# Shaping a nanobody against Rab11

The target is Rab11 from Hexamita inflata: MNVNYKMIMIGDAAVGKTSLIYRYISNIFMDTYASTTITSFVSKRVKDINLNIWDSAGQERFKSLVPSFFRQVKTIVIVFSAEDPKSFEKSKEWYDLIQKTVTEPAQIIMVQNMIDKVQNKTVSQNILDYTKEHNMQFCQCSAKTGEGVQELFNIILSHANSIMPELKQRQEELLHTIITEERIKCSCCE

The starting binder is a 121-residue nanobody: EVQLVESGGGLVQPGGSLRLSCAASGRTFSLYDMGWFRQAPGKGRELVASISSDGSRTYYPDSVEGRFTISRDNAKRMVYLQMNSLRAEDTAVYYCAAIASFDWSPPGIYWGQGTQVTVSS

A model of the two together, with the target as the first chain:
């Protein structure tokens, strides 16, 4: 049975989060199973892993739900745009919110997207200093050209493989809870 | 799916207390994080409390922290909101919510129908 791996992509509006997902997936499932307009959800199977990708879509109301929606998240990808310096400052606000509200260990990766739209692809020192200070992985990407996209998801899947025993244990615990609740319901029907 | 029915709303004086209850039915209640939201006239819904599926973690925004307490009883499939030191600003329709945070499913919120809380002298 494949194990589930929860990851979330966040960032300001118009930084290309959804385009990064589409570039990686090649076949996109834009299904929302719950009655919400605050996130998108795509799942891709990679070997023994169901990579479950939540896309924040940049909605402000999403921030109030971070404590609940980020529970059990394993990778958080914070995206900003090479075209828009303000989006980097917004990515710092997202990081601060995550640190206040997410209590379980998670891999945090900061992504500078849209590098195809700038002439100078050299990462500015303030970005390098920030990611080093906060012990984050950093990637440059272009959803348009595909540059950096496979590397980003290889980093994510490498982390997923490194915690595979934890993922399997959680899936077994969840299955046990579901089975126990089903047994209780069945006895009530006798 | 989960169905939610709130009760316990009403009229209360400033400084008073009120306890809201939410009865849940449906599959796998113990796997949902639960929350209470409120909506004042002309405003959007805002989270006022949330509690993890096993009850071990709670969250409150600054506007209600120290005054409101969320709790749950998974055996009885109940969620509670104890509201103390109520203020006129707490007047709203209060909604129980089941928050989908599962590893395997899309994100989302299942809502109850709401219960009115009015704080006035």
């Amino acid at each position: 049975m494949n194990v589930n791996y929860k990851m979330i992509m966040i960032g300001d509006a118009a930084v290309g989060k959804t385009s990064l997902i589409y570039r990686y997936i090649s076949n996109i499932f834009m299904d929302t199973y719950a009655s919400t307009t605050i996130t998108s959800f795509v799942s891709k199977r990679v070997k023994d892993i169901n990579l479950n990708i939540w896309d924040s879509a940049g909605q402000e109301r999403f921030k109030s739900l971070v404590p609940s929606f980020f529970r059990q998240v394993k990778t958080i990808v914070i995206v900003f745009s090479a075209e828009d310096p303000k989006s980097f400052e917004k990515s710092k606000e997202w990081y601060d919110l995550i640190q206040k509200t997410v209590t379980e260990p998670a891999q945090i990766i900061m992504v500078q997207n849209m590098i195809d739209k700038v002439q100078n692809k050299t990462v500015s020192q303030n970005i390098l200093d920030y990611t080093k200070e906060h012990n984050m992985q950093f990637c440059q990407c272009s959803a348009k050209t595909g540059e950096g996209v496979q590397e980003l998801f290889n980093i994510i899947l490498s982390h997923a493989n490194s915690i595979m025993p934890e993922l399997k244990q959680r899936q077994e615990e969840l299955l046990h809870t579901i089975i126990t609740e089903e047994r209780i319901k069945c006895s009530c029907c006798e | 799916e989960v169905q939610l029915v709130e009760s316990g709303g009403g009229l209360v004086q400033p400084g008073g207390s009120l306890r809201l209850s939410c009865a849940a039915s449906g599959r796998t209640f113990s796997l949902y994080d639960m929350g209470w939201f409120r909506q004042a006239p002309g405003k959007g819904r805002e989270l006022v409390a949330s509690i993890s599926s096993d009850g071990s973690r709670t969250y409150y925004p600054d506007s209600v922290e120290g005054r409101f307490t969320i709790s749950r009883d998974n055996a009885k499939r109940m969620v509670y909101l104890q509201m103390n030191s109520l203020r006129a600003e707490d007047t709203a329709v209060y909604y129980c919510a089941a928050i989908a945070s599962f590893d395997w499913s899309p994100p989302g919120i299942y809502w109850g129908q709401g219960t009115q809380v009015t704080v006035s002298s």

The site spans the target's Phe62 to Gln72 stretch, strands carrying Lys6, Phe41, Asn52 and Trp54, and a helix bearing Arg170, Leu174 and Glu181. All structures and binding effects here are computed predictions, not experimental findings. Numbering is sequential along each chain, with no antibody scheme. Every swap is on the binder, and each round is compared with the best design so far.

## The binding loops across the site

What does S52W do? Ser52, in the binder's CDR2, only grazes target Arg71.

Predicted affinity is much higher, and the swap is kept. The pose shifts and Trp52 lies against Arg71. A broad aromatic ring suits arginine's flat, charged end, which probably contributes to the gain.

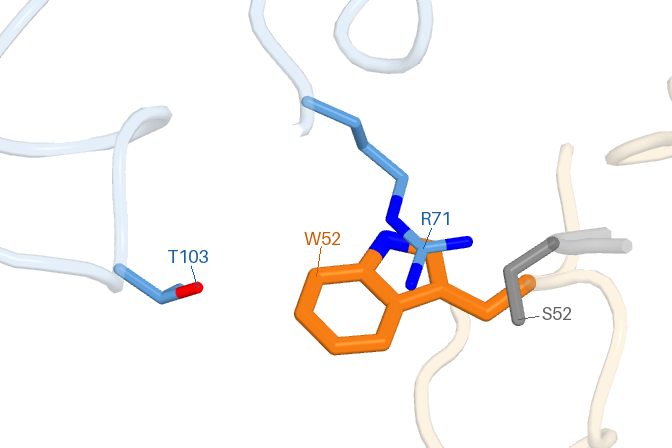
S52W beside target Arg71 and Thr103, with the old side chain gray, the new one orange and target residues blue. The close-ups each come from a single predicted structure, whose polar contacts are dashed; some don't hold up in repeat predictions, and the text doesn't count them.

How does I99M fare? Ile99, in CDR3, rests against target Ser68 and Phe69.

The calculation disfavors it, so Ile99 stays. Methionine keeps Ser68 but loses Phe69, suggesting that branched isoleucine fits this spot better than a flexible chain.

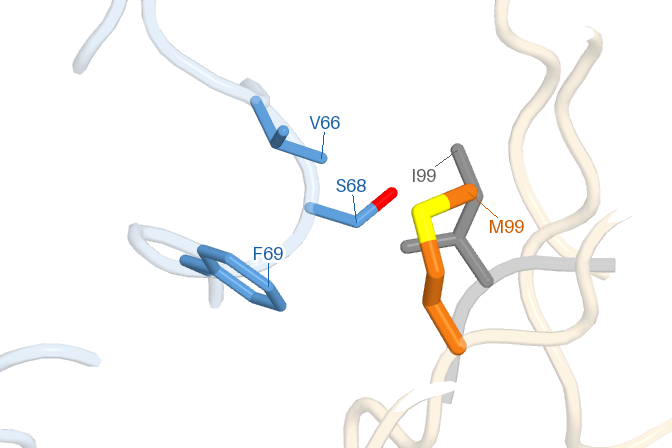
I99M with target Val66, Ser68 and Phe69.

What comes of T28R, D103E and W104N together? Thr28 touches target Glu181, and Trp104 touches Asn4 and Leu174. Asp103 meets the target's Lys6 and Gln72, makes a backbone hydrogen bond to Asn52 and forms a salt bridge with Arg170.

The set is expected to help, and all three swaps carry forward. Arg28 pairs with target Glu182, while Asn104 retains Asn4. Glu103 keeps aspartate's contacts and also presses against Arg170, plausibly through its extra reach. No single swap can be credited.

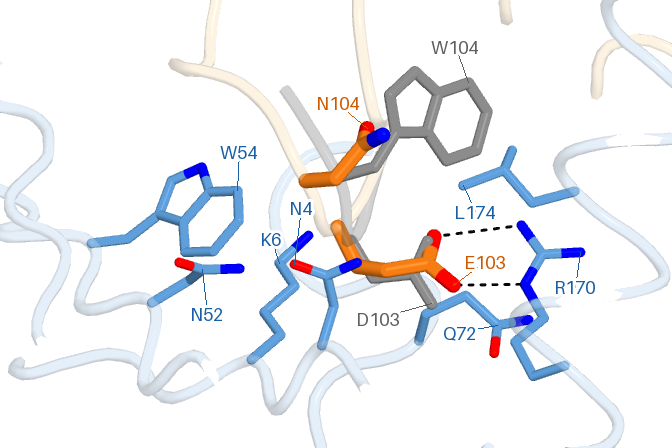
D103E and W104N among target Asn4, Lys6, Asn52, Gln72, Arg170 and Leu174.

## CDR2 and the Pro67 to Arg71 stretch

What happens with W52S in this new setting? The binder's Trp52 sits against target Arg71.

Predicted affinity drops sharply, and tryptophan is retained. Ser52 makes no lasting contact, and the binder's Phe37 loses target Phe62 and Val66. The large ring may help seat the wider interface.

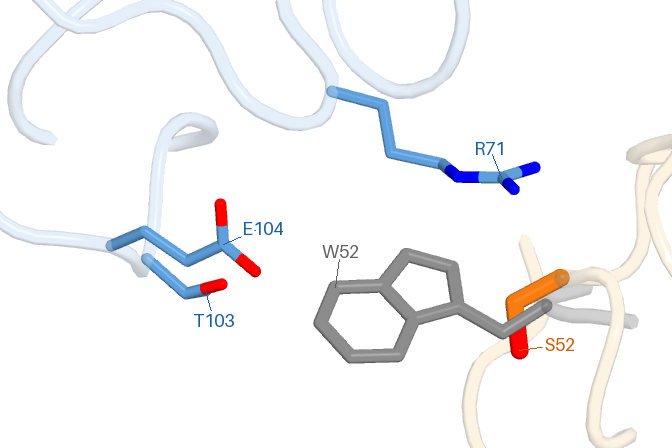
W52S near target Arg71, Thr103 and Glu104.

How about S50N? The binder's Ser50 just brushes target Pro67.

This swap is favored by the calculation and joins the best design so far. Asn50 hydrogen-bonds to both the backbone and side chain of target Ser68, and binder Arg57 gains a bond to the backbone of target Thr101. The amide likely reaches polar partners that serine cannot.

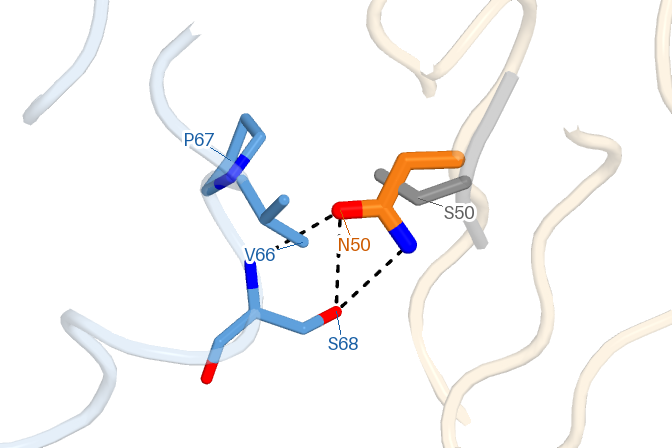
S50N beside target Val66, Pro67 and Ser68.

What follows from R28K, W52Q and P107S? By now Arg28 only skims target Glu181, while Trp52 covers Pro67, Ser68 and Arg71. Pro107 lies against the target's Trp54 and Phe69.

The combination is expected to hurt badly and is dropped. Lys28 remains marginal, Gln52 holds only Arg71, and Ser107 has no steady partner. Replacing two rings with polar side chains probably costs packing, though their shares cannot be separated.

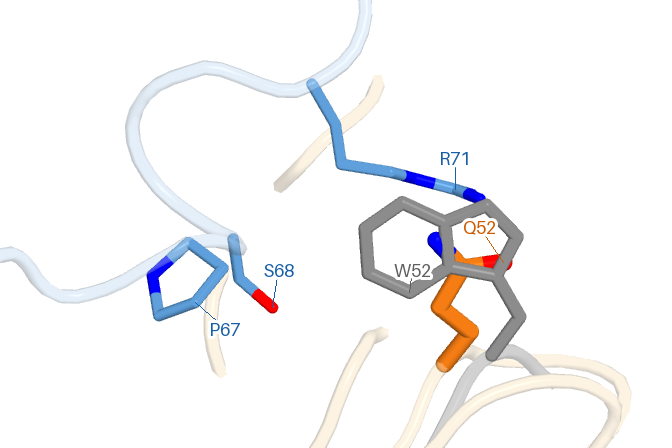
W52Q with target Pro67, Ser68 and Arg71.

What does W52S do with Asn50 present? Trp52 starts out against target Pro67, Ser68 and Arg71.

Predicted affinity is lower, so Trp52 stays. Serine holds none of those contacts, and binder Asp33 stops packing against Arg71. The penalty is smaller than before, perhaps because Asn50 offers some support.

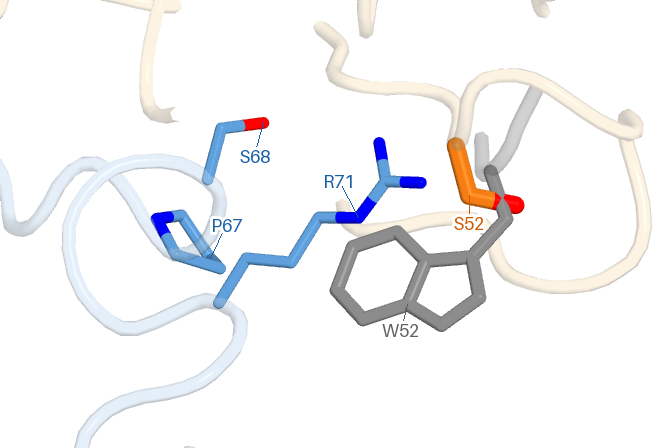
W52S with target Pro67, Ser68 and Arg71.

## CDR3 between the strands and the helix

How do N50S, S101D and N104Y fare together? Asn50 bonds to target Ser68, and Ser101 to Lys6 and the Ser68 backbone. Asn104 touches the target's Asn4 and Leu174.

The calculation strongly disfavors them, and none is kept. In a shifted pose, Tyr104 meets target Leu174, Leu175 and Ile178, but Ser50 and Asp101 make little or no contact. Binder Glu103 loses Lys6, Asn52 and Gln72. Undoing S50N likely explains some of the fall, and tyrosine may draw the loop toward the helix.

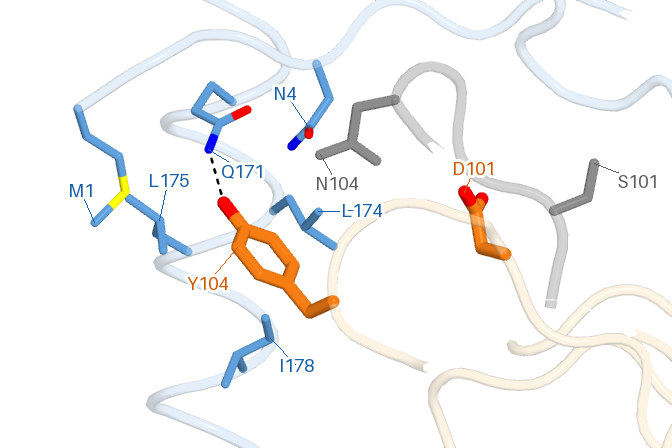
N104Y and S101D near target Asn4, Leu174, Leu175 and Ile178, with the old binder laid onto the new pose.

What about R27K, E103D and N104L? Arg27 lies against target Lys185, and Asn104 against Asn4 and Leu174. Glu103 engages the target's Lys6, Asn52, Gln72 and Arg170.

These swaps are expected to hurt and are set aside. The pose moves, Lys27 loses contact, and Leu104 finds the same helix patch as tyrosine did. Asp103 meets target Asn4 and Leu174, with no salt bridge to Arg170. The added hydrophobic contact apparently cannot repay the losses.

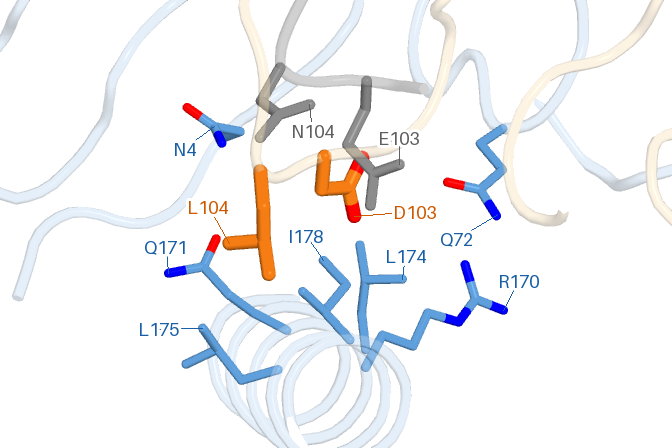
E103D and N104L near target Asn4, Arg170, Leu174, Leu175 and Ile178.

What does N104G do alone? The binder's Asn104 rests on target Asn4 and Leu174.

Predicted affinity falls, and asparagine remains. Gly104 hardly reaches Asn4, while neighboring Glu103 loses its packing against target Lys6 and Arg170 and its bond to Asn52. Glycine's flexibility may loosen the loop.

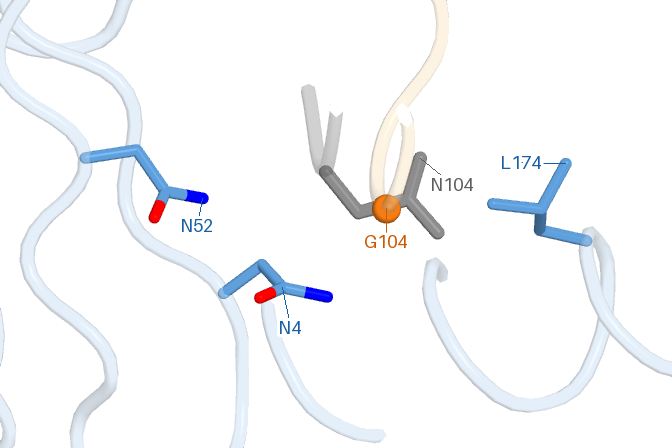
N104G near target Asn4, Asn52 and Leu174.

How do R28Y, S101D and E103D compare? Arg28 grazes target Glu181, Ser101 bonds to Lys6 and Ser68, and Glu103 contacts Lys6, Asn52, Gln72 and Arg170.

The trio is disfavored by the calculation and discarded. Tyr28 gains target Ile178 and a hydrogen bond to Glu182, and Asp101 forms a salt bridge with Lys6. Asp103, however, is left nearly detached. Its lost contacts may outweigh the gains, although aspartate did reach Arg170 in earlier designs.

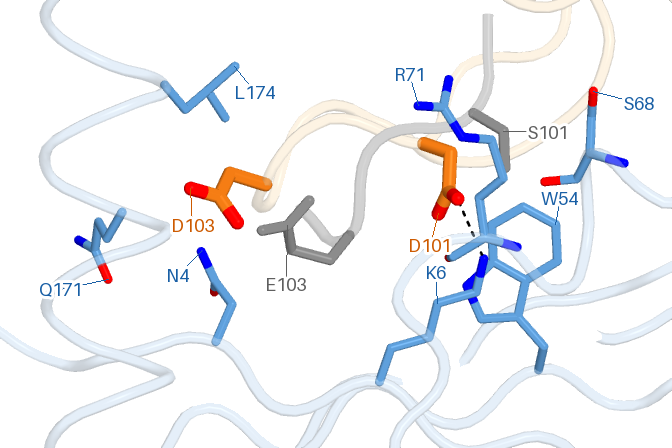
E103D and S101D with target Asn4, Lys6, Gln171 and Leu174.

## CDR1 and CDR3

What results from D33P, E103I and P106S? Asp33 hydrogen-bonds to target Ser68 and pairs with Arg71. Glu103 has its salt bridge to target Arg170, and Pro106 rests on Phe41.

Predicted affinity is far lower, and the swaps are rejected. The model cannot place this variant reliably, so its contacts are unknown. Removing two acids that face arginines is a plausible cause, but the lost proline could matter too.

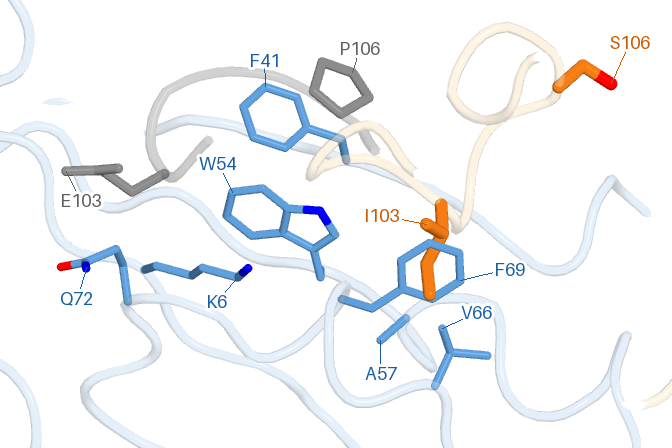
E103I and P106S near target Lys6, Phe41, Trp54 and Gln72, with the variant laid onto the earlier design's pose.

What is the effect of F29V? Phe29, in CDR1, has no consistent contact with the target.

Predicted affinity is essentially unchanged, and Phe29 stays. Valine makes no steady contact either, so this side chain seems to contribute little to the interface.

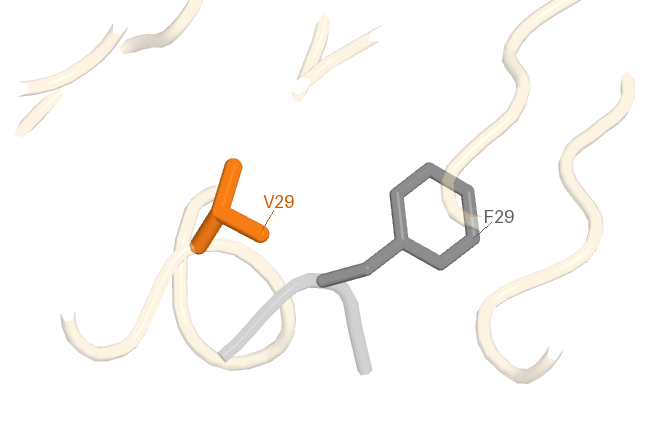
F29V, with no target residue close enough to be drawn.

How do R27I, E103Q and P107Y turn out? Arg27 touches target Lys185, Glu103 contacts Lys6, Asn52, Gln72 and Arg170, and Pro107 sits against Trp54 and Phe69.

The calculation disfavors this set by a wide margin, and it is dropped. Neither Ile27 nor Tyr107 keeps a partner. Gln103 bonds to target Asn52 and Gln72 but, being neutral, cannot form the Arg170 salt bridge. Lost charge pairing and lost proline packing may both contribute.

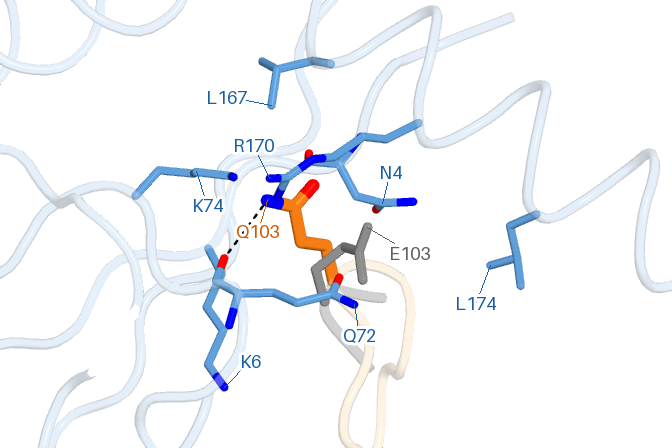
E103Q among target Asn4, Lys6, Gln72, Lys74 and Arg170.

What does S101Q bring? The binder's Ser101 hydrogen-bonds to target Lys6 and the backbone of Ser68.

It is expected neither to help nor to hurt appreciably, and Ser101 is retained. Gln101 trades those bonds for packing against target Arg71. Either the exchange is about even or serine's bonds matter little.

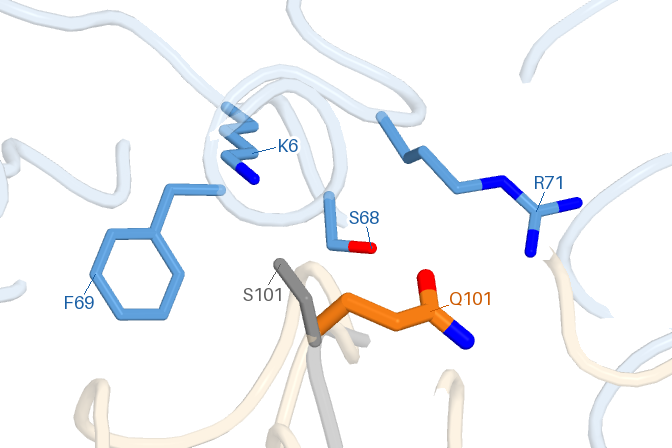
S101Q with target Lys6, Ser68, Phe69 and Arg71.

## What the predictions favor on Rab11

The best design overall carries T28R, S50N, S52W, D103E and W104N: EVQLVESGGGLVQPGGSLRLSCAASGRRFSLYDMGWFRQAPGKGRELVANIWSDGSRTYYPDSVEGRFTISRDNAKRMVYLQMNSLRAEDTAVYYCAAIASFENSPPGIYWGQGTQVTVSS

Its predicted affinity is much higher than the starting binder's, and its modelled interface is moderately confident.

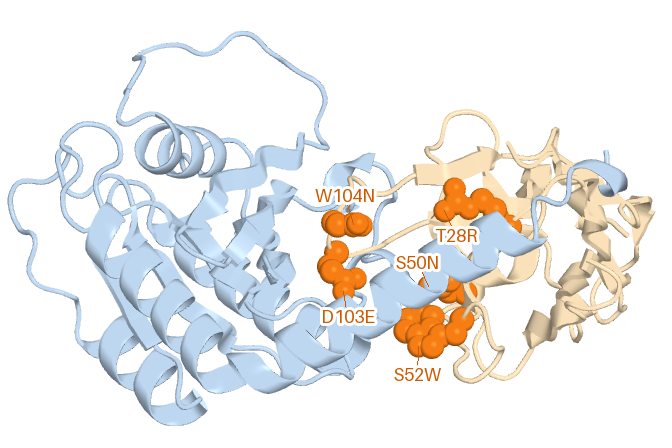
The final complex, with the target pale blue, the binder pale orange and side chains that differ from the start as orange spheres.

The clearest preferences, each tested alone, center on the target's Pro67 to Arg71 stretch. The predictions favor a large aromatic, tryptophan, at binder position 52 to cover Arg71, an asparagine at 50 to bond with Ser68, and isoleucine over methionine at 99 against Phe69. At 104, asparagine is favored over glycine.

Combined swaps give less certain support to acids at binder positions 33 and 103, facing target Arg71 and Arg170, with glutamate preferred at 103. They also point to keeping the binder's Pro106 and Pro107 against the target's aromatic Phe41, Trp54 and Phe69. Binder position 29 tolerates valine, and 101 tolerates glutamine.

The calculations argue against shrinking Trp52, removing the side chain at 104, or gaining contact with the target's Leu174 helix at the cost of Glu103's hold on Lys6, Asn52 and Arg170.